The starting design is an antibody Fv directed at a CopG-family ribbon-helix-helix protein from Stenotrophomonas, possibly one domain of it.

Target: MTLTPKPPLTAVLPKVSLSSTLRQALAARARAAGVSESEAVRQWLTAYLARPQLLRSPVAGPRDDRLSPIQASRDLADRVRREAQRQHVSVAELIRRVVAFQVL

Starting design: VH: QVQLQQSGAELVKPGASVKLSCTPSGFTVSSSAVQWVKQRPEQGLEWIGRIVPEFNVLKYDPKFQGKATITADTSSNTAYLQLSSLTSEDTAVYYCASTKLPPSPKPDDYYWGQGTTVTVSS VL: DIEMTQSPSSLGVSVGEKVTMSCKSSQNLQDLSSLLPDLAWYQQKPGQSPKLLIYWISNRYSGVPDRFTGTGSGTDFTLTISSVKAEDLAVYYCQQDDFFSITFGAGTKLELK

Co-folded model of the target and the binder:
């Protein structure tokens, strides 16, 4: 079985501010899986975009922390941007929702 | 000692609605993730949904969308499950379960309520 | 939805016996949206609420004796009790939790012979 080459990570997704509680949950989940936080977010976004659901409400809570910059392939960054536009939310908010839905 | 206290048994008629409650003791609903599980007589467990009030996160199993409504009230420190349009298929024990935030790889505060029996009969 | 198939549906055992029970998912849990499959095992004794035993395939919840062991990957997961005690008589449920669905198996009932 031959693995498909990973596309280069030539784009950076917008800054995402979120609560320290969500950041800690993300960090714990990434650590348990043996991947970086950026890789965890990329994989969750990829999975979400294969079957996007409307995540109905803005993520509440303080925005007293932030994600490390998320590198992404051009294709993933384009797909994230298009889905955020379709749902009428910012890319940052879409990412917050996907992370919250995954780790909570 | 029960860390999640659930409301008492309900005997209801088909077509009615019922609202079940789940009240933590020693912690707040606003600092928790609370989920609901159904168990029909002599059957297995079915997940209904989860609410995380602090973050305004609410998730349902698709089979229960339209049937179940999960809410939380921080002023009364209580989570609720409302079931609508009751049928005999809704006769079950309903459990709430909670964990504290932030979630961790070793959850130490994972609690279940004692269950509430709902019986739907004509 | 992901279906979780448990076998056997019931199992008769003697105290001190080693037992294993199986949980199989309809899809590979490592290929879905989950980086670390959130595969859990619950114990439910008669008339009691379920109790978490194992989370993330193999991690024992606080207070769970080390005679309980979870293993597996992909579609195949196993709960093992190395030496059954009378207090272990219960129904055991596996559960998966991914981005889109949370599913329990139908359970394995552990009974004395």
């Amino acid at each position: 079985m031959t693995l498909t080459p990973k596309p280069p990570l030539t784009a950076v997704l917008p800054k995402v501010s979120l609560s320290s509680t969500l950041r800690q949950a993300l960090a714990a989940r990434a650590r348990a899986a043996g991947v970086s936080e950026s890789e965890a977010v990329r994989q969750w976004l990829t999975a979400y975009l294969a079957r996007p659901q409307l995540l109905r409400s803005p993520v509440a809570g303080p925005r007293d922390d932030r994600l490390s910059p998320i590198q992404a392939s051009r294709d993933l960054a384009d797909r994230v941007r298009r889905e955020a536009q379709r749902q009428h939310v910012s890319v940052a908010e879409l990412i917050r929702r996907v992370v919250a839905f995954q780790v909570l | 000692q029960v860390q999640l206290q659930q409301s008492g048994a309900e005997l209801v008629k088909p077509g009615a609605s019922v609202k079940l409650s789940c009240t933590p003791s020693g912690f707040t609903v606003s600092s928790s993730a609370v989920q609901w599980v159904k168990q029909r007589p002599e059957q297995g467990l079915e997940w209904i949904g989860r609410i995380v009030p602090e973050f305004n996160v609410l998730k349902y199993d698709p089979k229960f969308q339209g049937k179940a409504t999960i809410t939380a009230d921080t002023s009364s420190n209580t989570a609720y499950l409302q079931l609508s349009s009751l049928t005999s298929e809704d006769t079950a024990v309903y459990y709430c379960a909670s964990t504290k935030l932030p979630p961790s790889p070793k959850p130490d505060d994972y609690y279940w309520g004692q269950g509430t029996t709902v019986t739907v009969s004509s | 939805d992901i279906e979780m198939t448990q076998s056997p549906s019931s199992l008769g055992v003697s105290v001190g016996e080693k037992v294993t029970m199986s949980c199989k998912s309809s899809q590979n849990l490592q290929d879905l949206s989950s980086l670390l499959p959130d595969l859990a095992w619950y114990q439910q004794k008669p008339g009691q609420s379920p109790k978490l035993l194992i989370y993330w395939i193999s991690n024992r919840y606080s207070g769970v004796p080390d005679r309980f062991t979870g293993t597996g990957s992909g579609t195949d997961f196993t709960l093992t009790i190395s030496s059954v005690k009378a207090e272990d008589l219960a129904v055991y449920y596996c559960q998966q939790d991914d981005f889109f669905s949370i599913t329990f198996g139908a359970g394995t009932k552990l009974e004395l012979k």

All structures and binding changes here come from computation, not laboratory measurement. H: and L: mark the antibody's heavy and light chains, numbered sequentially, and unprefixed residues are the target's.

CDR-H2 gathers around Leu104, and CDR-H3 lies against the helix bearing Thr21 and Ala25. CDR-L1 rests on Ala32 and Trp44, while CDR-L3 meets Tyr48 and Phe101. This is the first working design.

## Mutant 1

Q: L:Leu35 packs against Val35, Ala40, Gln43 and Trp44, and L:Phe99 against Tyr48, Val98, Phe101 and Gln102. What do L:Leu35Ser and L:Phe99Tyr do?

A: Predicted binding is weaker. The serine only grazes the target, and the tyrosine loses Val98. Both replacements add polarity at largely nonpolar sites, which may explain it.

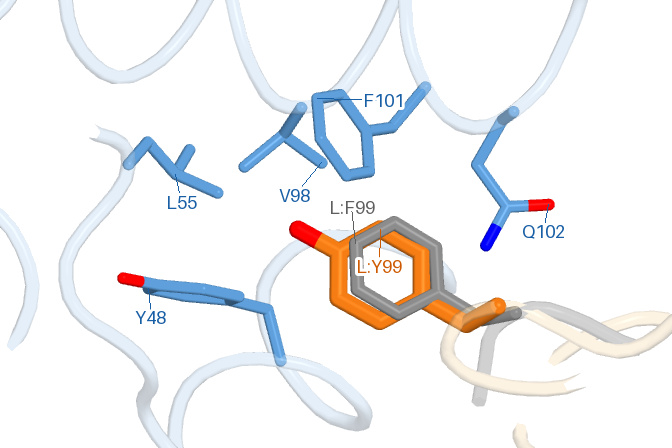
L:Phe99Tyr near Tyr48, Val98 and Phe101, with the old side chain gray, the new one orange and target residues blue. Dashes in these pictures mark polar contacts in a single prediction; a bond that most other predictions lack is treated as absent in the text.

## Mutant 2

Q: H:Pro103 contacts Ala25 and Leu104, while H:Pro105 brushes Ala28. How do H:Pro103Leu and H:Pro105Ser fare?

A: Predicted binding is essentially unchanged. The leucine shifts to Thr21 and the serine still brushes Ala28, so neither proline seems essential.

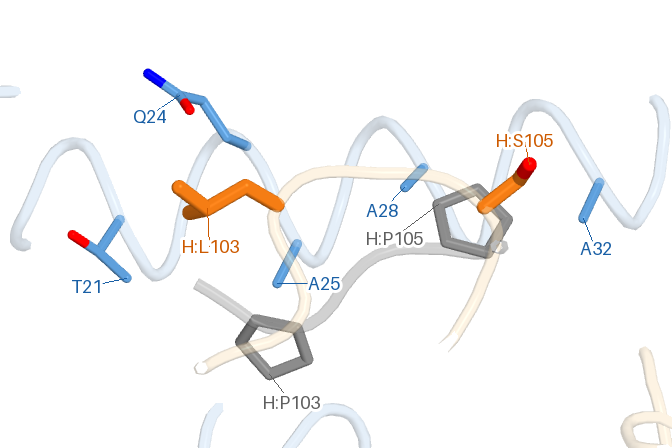
H:Pro103Leu and H:Pro105Ser near Thr21, Ala25 and Ala28, with the old binder overlaid on the new pose.

## Mutant 3

Q: H:Arg50 hydrogen-bonds to Leu104's backbone. H:Phe55 contacts Ser19, Thr21, Leu22, Val59 and Leu104, and pairs backbones with Ala60. What follows from H:Arg50Phe and H:Phe55Tyr?

A: The mutant is predicted to bind far worse. The tyrosine keeps most of the packing and hydrogen-bonds to Ser19, but H:Phe50 makes no lasting contact. Losing the arginine's bond is a plausible cause.

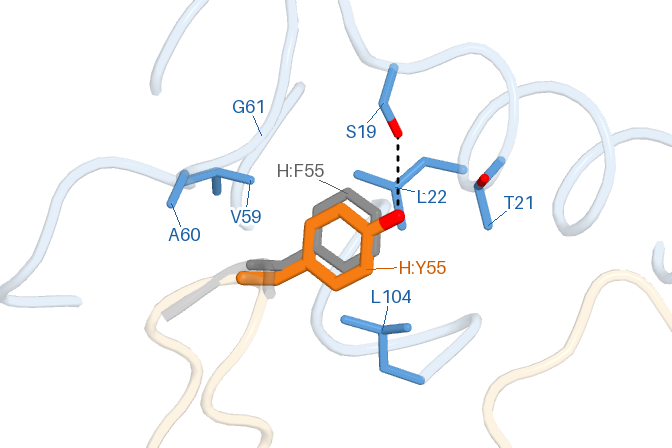
H:Phe55Tyr among Ser19, Thr21, Leu22 and Leu104.

## Mutant 4

Q: H:Asn56 skims Ser57, Pro58 and Ala60, and H:Pro105 brushes Ala28. What about H:Asn56Tyr with H:Pro105Ala?

A: It underperforms in silico. The tyrosine rests on Ala60, the alanine still brushes Ala28, and L:Leu36 gains a backbone bond to Arg29. These contacts do not explain the decline.

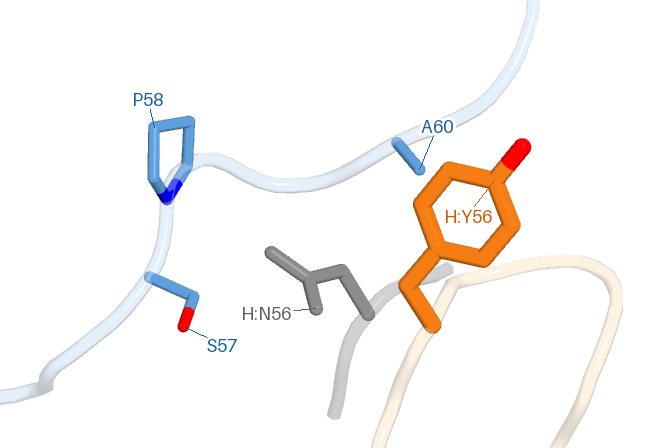
H:Asn56Tyr beside Ser57, Pro58 and Ala60.

## Mutant 5

Q: H:Pro102 sits on Thr21, and L:Phe99 lies among Tyr48, Val98, Phe101 and Gln102. What do H:Pro102Ser and L:Phe99Tyr bring?

A: The pair is predicted to weaken binding. The serine leaves Thr21, and the tyrosine hydrogen-bonds to Trp44's backbone but loses Phe101. The new bond may not repay the lost packing.

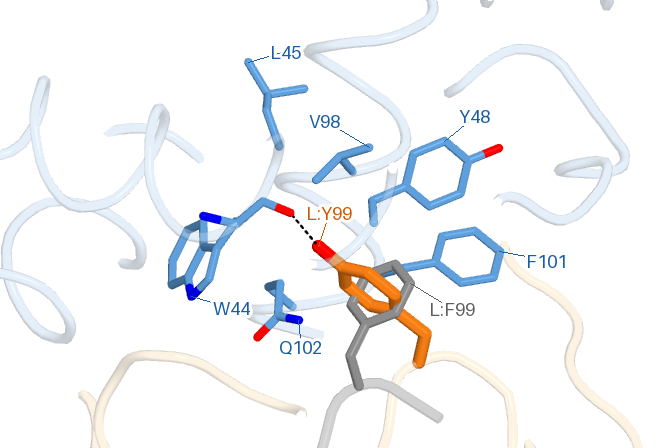
L:Phe99Tyr near Trp44, Tyr48 and Phe101.

## Mutant 6

Q: H:Phe55 lies among Thr21, Leu22 and Leu104, L:Ser33 grazes Trp44, Ala47 and Gln102, and L:Leu35 covers Ala40 and Trp44. How do H:Phe55Gly, L:Ser33Gly and L:Leu35Val fare?

A: They are predicted to destabilize the complex greatly. L:Val35 keeps the leucine's contacts and L:Gly33 gains a backbone bond to Trp44, but H:Gly55 hardly reaches the target. The missing ring is the likeliest cause.

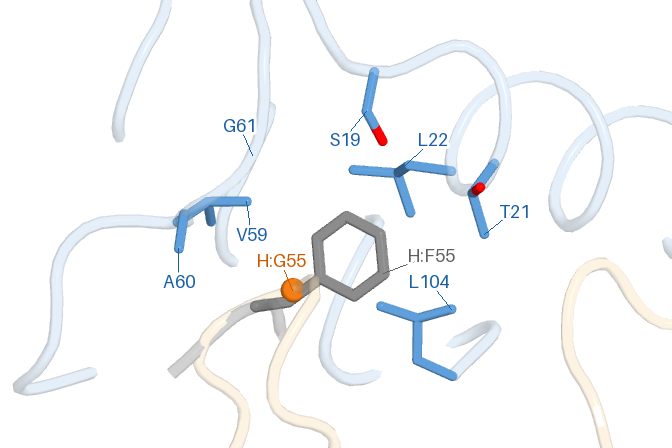
H:Phe55Gly near Thr21, Leu22, Ala60 and Leu104.

## Mutant 7

Q: H:Lys59 leans on Phe101, H:Pro103 on Ala25 and Leu104, and L:Leu35 on the Trp44 patch. What happens with H:Lys59Met, H:Pro103Phe and L:Leu35Tyr?

A: Performance in silico is about level. The methionine and phenylalanine make little or no contact, while the tyrosine trades Ala40 and Trp44 for hydrogen bonds to Glu39 and Gln43. H:Leu101 gains Leu104, and gains and losses may cancel.

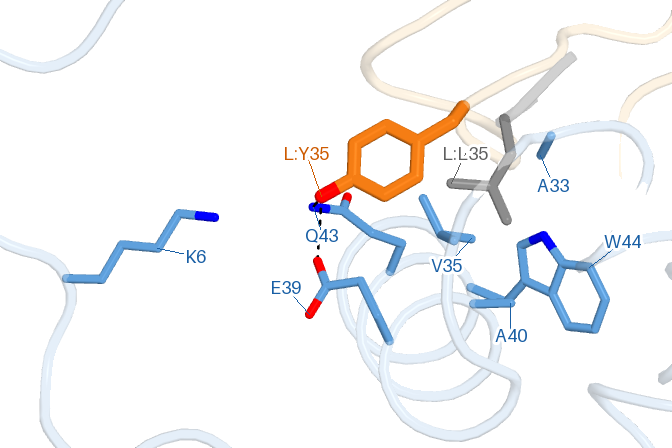
L:Leu35Tyr near Glu39, Gln43 and Trp44.

## Mutant 8

Q: H:Arg50 bonds to Leu104, H:Pro102 contacts Thr21, and L:Ser34 grazes Arg29. What comes of H:Arg50Trp, H:Pro102Ser and L:Ser34Glu?

A: Predicted binding is much weaker. The mutant cannot be placed reliably, so its contacts are unknown. As in mutant 3, an aromatic ring displaces H:Arg50, a suggestive parallel though neither mutant isolates the change.

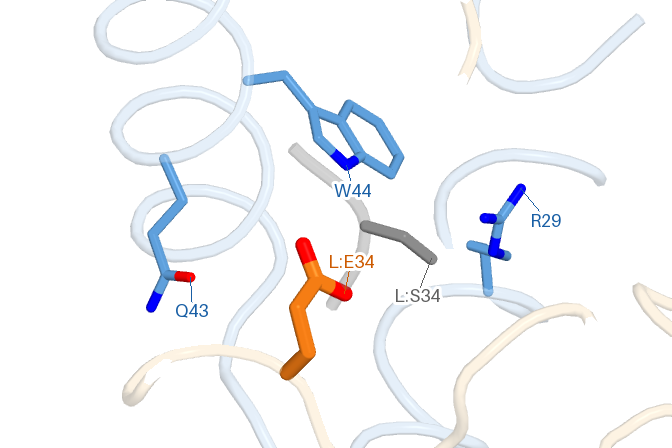
L:Ser34Glu near Arg29, Gln43 and Trp44, with the mutant overlaid on the earlier pose.

## Mutant 9

Q: H:Asn56 skims the Pro58 loop, and L:Phe99 spans Tyr48, Val98, Phe101 and Gln102. What do H:Asn56Tyr and L:Phe99Val do?

A: This mutant is predicted to bind worse. The tyrosine again meets Ala60, but H:Phe55 loses its backbone bond there. The valine retains only Phe101 and is probably too small for this site.

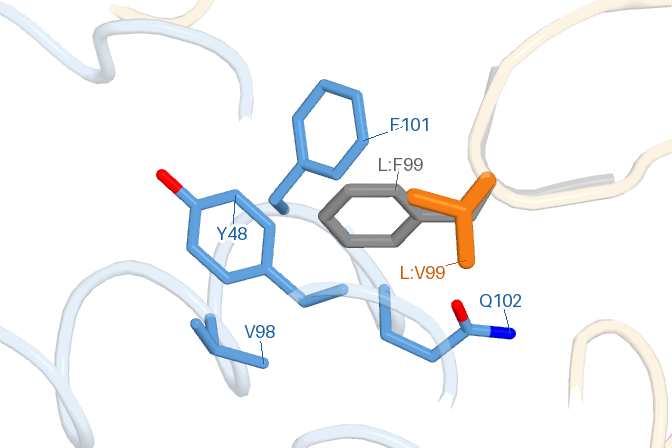
L:Phe99Val near Tyr48, Val98, Phe101 and Gln102.

## Mutant 10

Q: H:Leu101 grazes Thr21 and Leu104, L:Pro37 has no stable contact, and L:Phe100 rests on Arg51 and Gln53. How do H:Leu101Ile, L:Pro37Ile and L:Phe100Tyr fare?

A: They are predicted to strengthen binding, and all three enter the working design. Their own contacts hardly change, but H:Val57 now packs against Leu104 and H:Lys59 hydrogen-bonds to Phe101's backbone. The benefit may be indirect.

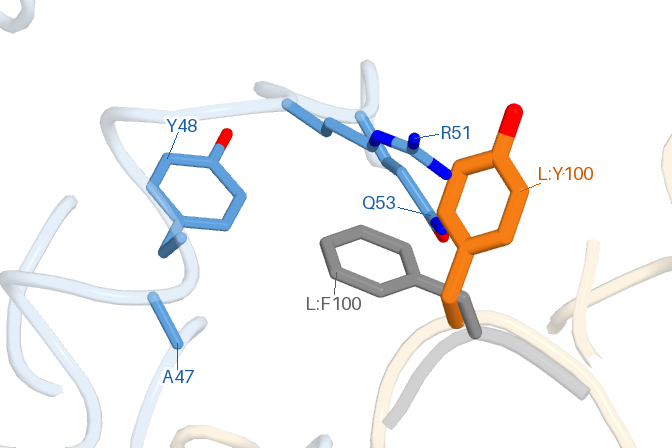
L:Phe100Tyr beside Arg51 and Gln53.

## Mutant 11

Q: H:Asn56 skims Ser57, Pro58 and Ala60, and L:Ser33 grazes Ala47. What about H:Asn56Thr with L:Ser33Gly?

A: Predicted binding holds steady, and the working design stays. The threonine bonds to Pro58's backbone and contacts Ala60, while the glycine remains peripheral. The new bond may merely replace one to water.

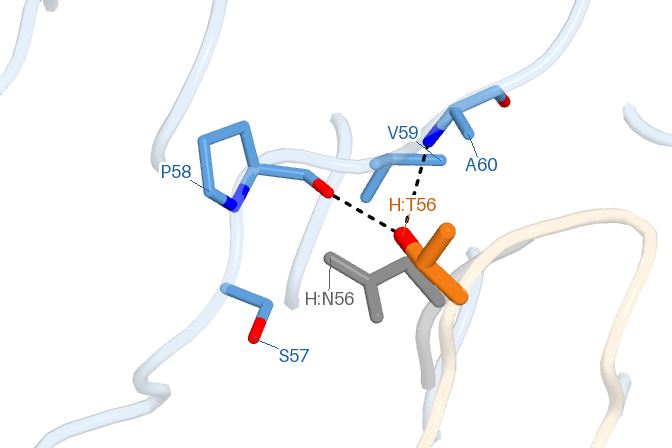
H:Asn56Thr beside Pro58 and Ala60.

## Mutant 12

Q: H:Phe55 contacts Thr21, Leu22 and Leu104, and L:Leu35 covers Ala33, Val35, Ala40, Gln43 and Trp44. What follows from H:Phe55Tyr and L:Leu35Ser?

A: The mutant underperforms in silico. The tyrosine hydrogen-bonds to Ser19 and the serine to Gln43, but the leucine's packing disappears, along with the H:Val57 and H:Lys59 gains of mutant 10. Those losses probably outweigh the new bonds.

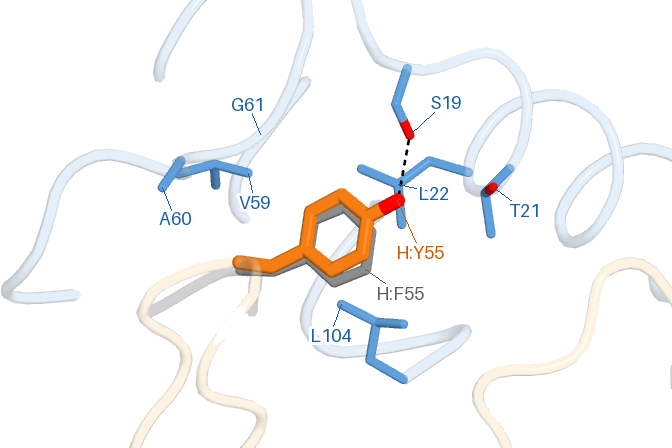
H:Phe55Tyr near Ser19, Leu22, Gly61 and Leu104.

## Mutant 13

Q: H:Pro103 now rests on Gln24, and H:Pro105 on Ala28 and Arg29. What do H:Pro103Thr and H:Pro105Leu bring?

A: The pair is predicted to stabilize the complex and joins the working design. The threonine spans Thr21 and Gln24, the leucine lies against Arg29, and L:Trp56 shifts from Ala32 to Arg29. The loop may fit this helix better, though mutant 2 suggests that removing prolines is not enough.

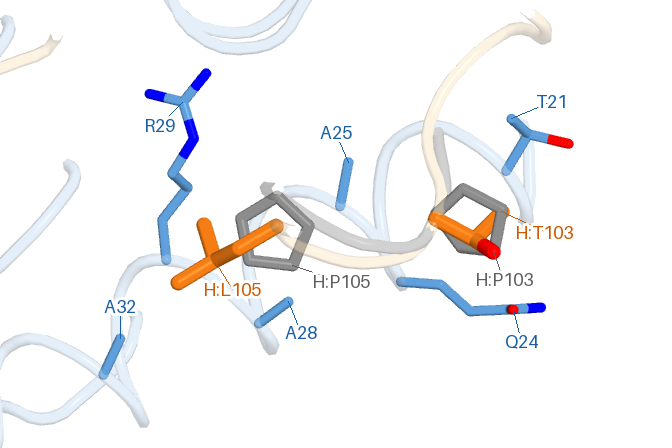
H:Pro103Thr and H:Pro105Leu along Thr21, Gln24, Ala28 and Arg29.

## Mutant 14

Q: H:Phe55 reaches Ser19, Thr21, Leu22, Val59, Gly61 and Leu104. H:Ser104 brushes Ala28, and L:Leu36 covers Arg29, Ala32 and Ala33. How do H:Phe55Ile, H:Ser104Lys and L:Leu36Ile fare?

A: Predicted binding is far weaker. L:Ile36 preserves its packing, but H:Ile55 touches only Ala60 and Leu104. The lysine gains contacts yet brings positive charge close to Arg29. Lost ring packing and repulsion could both contribute.

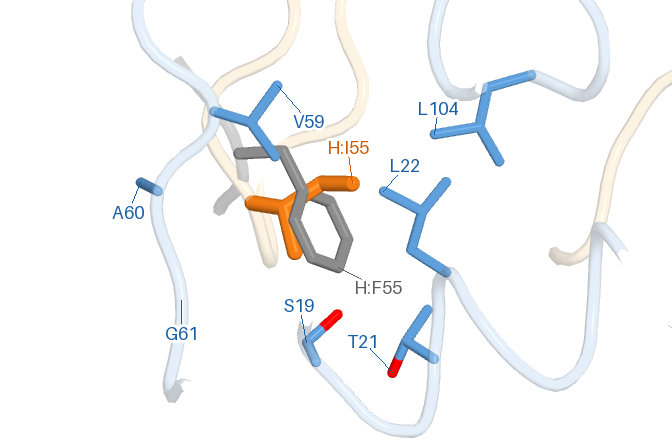
H:Phe55Ile near Thr21, Leu22, Ala60 and Leu104.

## Mutant 15

Q: H:Thr103 contacts Thr21 and Gln24, and L:Leu36 covers Arg29, Ala32 and Ala33. What happens with H:Thr103Trp and L:Leu36Tyr?

A: They are predicted to weaken binding sharply. The tryptophan finds no stable contact, and the tyrosine hydrogen-bonds to Arg29 but leaves both alanines. Large rings seem to fit this helix poorly.

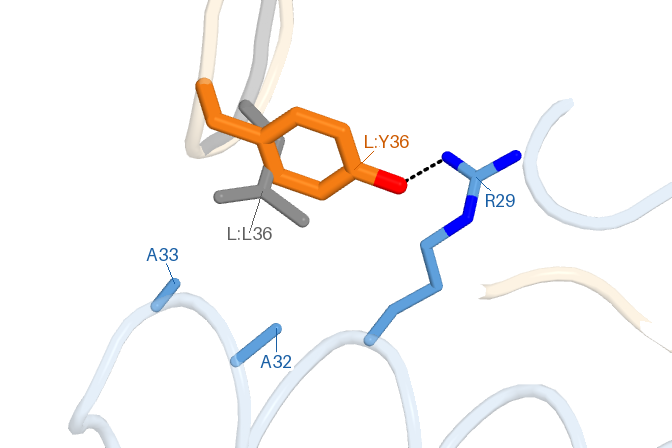
L:Leu36Tyr beside Arg29, Ala32 and Ala33.

## Mutant 16

Q: H:Val52 packs against Leu104, while L:Ile102 has no stable contact. What do H:Val52Thr and L:Ile102Ala do?

A: The mutant outperforms in silico and becomes the working design. Threonine, shaped like valine, keeps Leu104, and the alanine stays clear of the target. The contacts leave the gain unexplained.

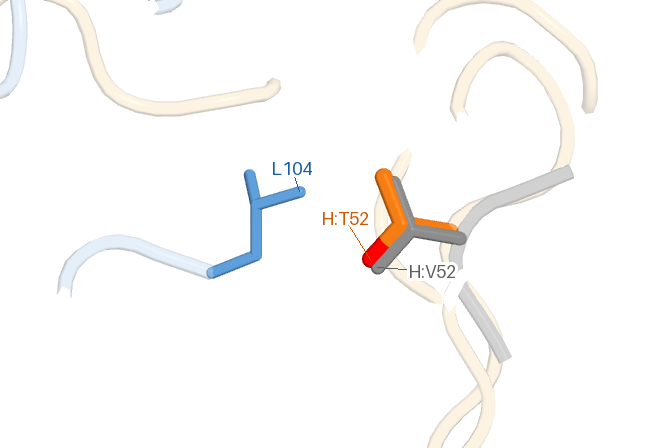
H:Val52Thr beside Leu104.

## Mutant 17

Q: H:Thr103 contacts Thr21 and Gln24, while H:Pro107 has no stable contact. What about H:Thr103Pro with H:Pro107Phe?

A: The pair is predicted to destabilize the complex. Neither new residue engages the target, H:Leu105 loses Arg29, and H:Glu54 loses a backbone bond to Gly61. CDR-H3 may sit less well on the helix.

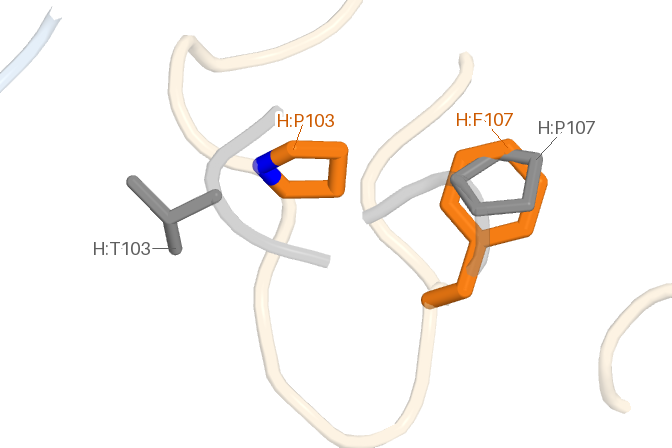
H:Thr103Pro and H:Pro107Phe, with the old binder overlaid on the new pose and no target residue near enough to draw.

## What the target wants

The best design is mutant 16, predicted to bind far better than the start, with a confidently modelled interface. It carries H:Val52Thr, H:Leu101Ile, H:Pro103Thr, H:Pro105Leu, L:Pro37Ile, L:Phe100Tyr and L:Ile102Ala.

Final design: VH: QVQLQQSGAELVKPGASVKLSCTPSGFTVSSSAVQWVKQRPEQGLEWIGRITPEFNVLKYDPKFQGKATITADTSSNTAYLQLSSLTSEDTAVYYCASTKIPTSLKPDDYYWGQGTTVTVSS VL: DIEMTQSPSSLGVSVGEKVTMSCKSSQNLQDLSSLLIDLAWYQQKPGQSPKLLIYWISNRYSGVPDRFTGTGSGTDFTLTISSVKAEDLAVYYCQQDDFYSATFGAGTKLELK

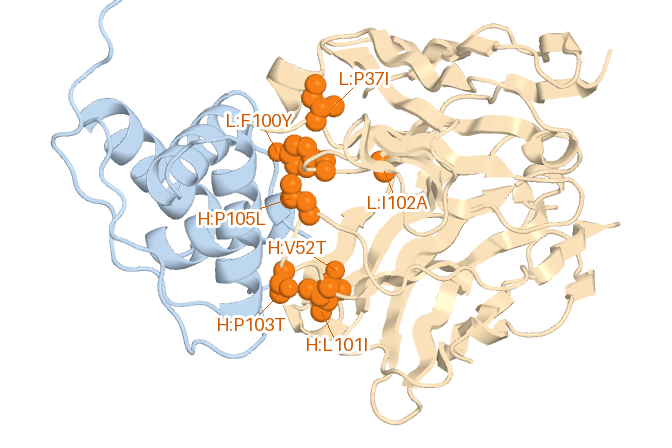
The final complex, with the target pale blue, the binder pale orange and side chains that differ from the start as orange spheres.

Because replacements came in groups, single-position lessons are inferences. Around Leu104, the predictions favor an aromatic ring at H:Phe55, compact packing from H:Thr52 and H:Val57, and donors to the target's backbone at H:Arg50 and H:Lys59.

Along the helix from Thr21 to Ala33, they favor the small H:Thr103 and aliphatic H:Leu105 and L:Leu36. L:Leu35 suits the nonpolar Trp44 patch, though a mutant with tyrosine there holds level. L:Phe99 fits among Tyr48, Val98 and Phe101, and L:Tyr100 hydrogen-bonds to the backbones of Arg51 and Gln53.

The predictions argue against aromatics replacing H:Arg50, removing the H:Phe55 ring, serine replacing L:Leu35, and tyrosine or valine replacing L:Phe99. They also discourage tyrosine replacing H:Asn56, and bulky rings or added positive charge near Arg29. Trading nonpolar packing for a hydrogen bond brings no predicted gain in these mutants.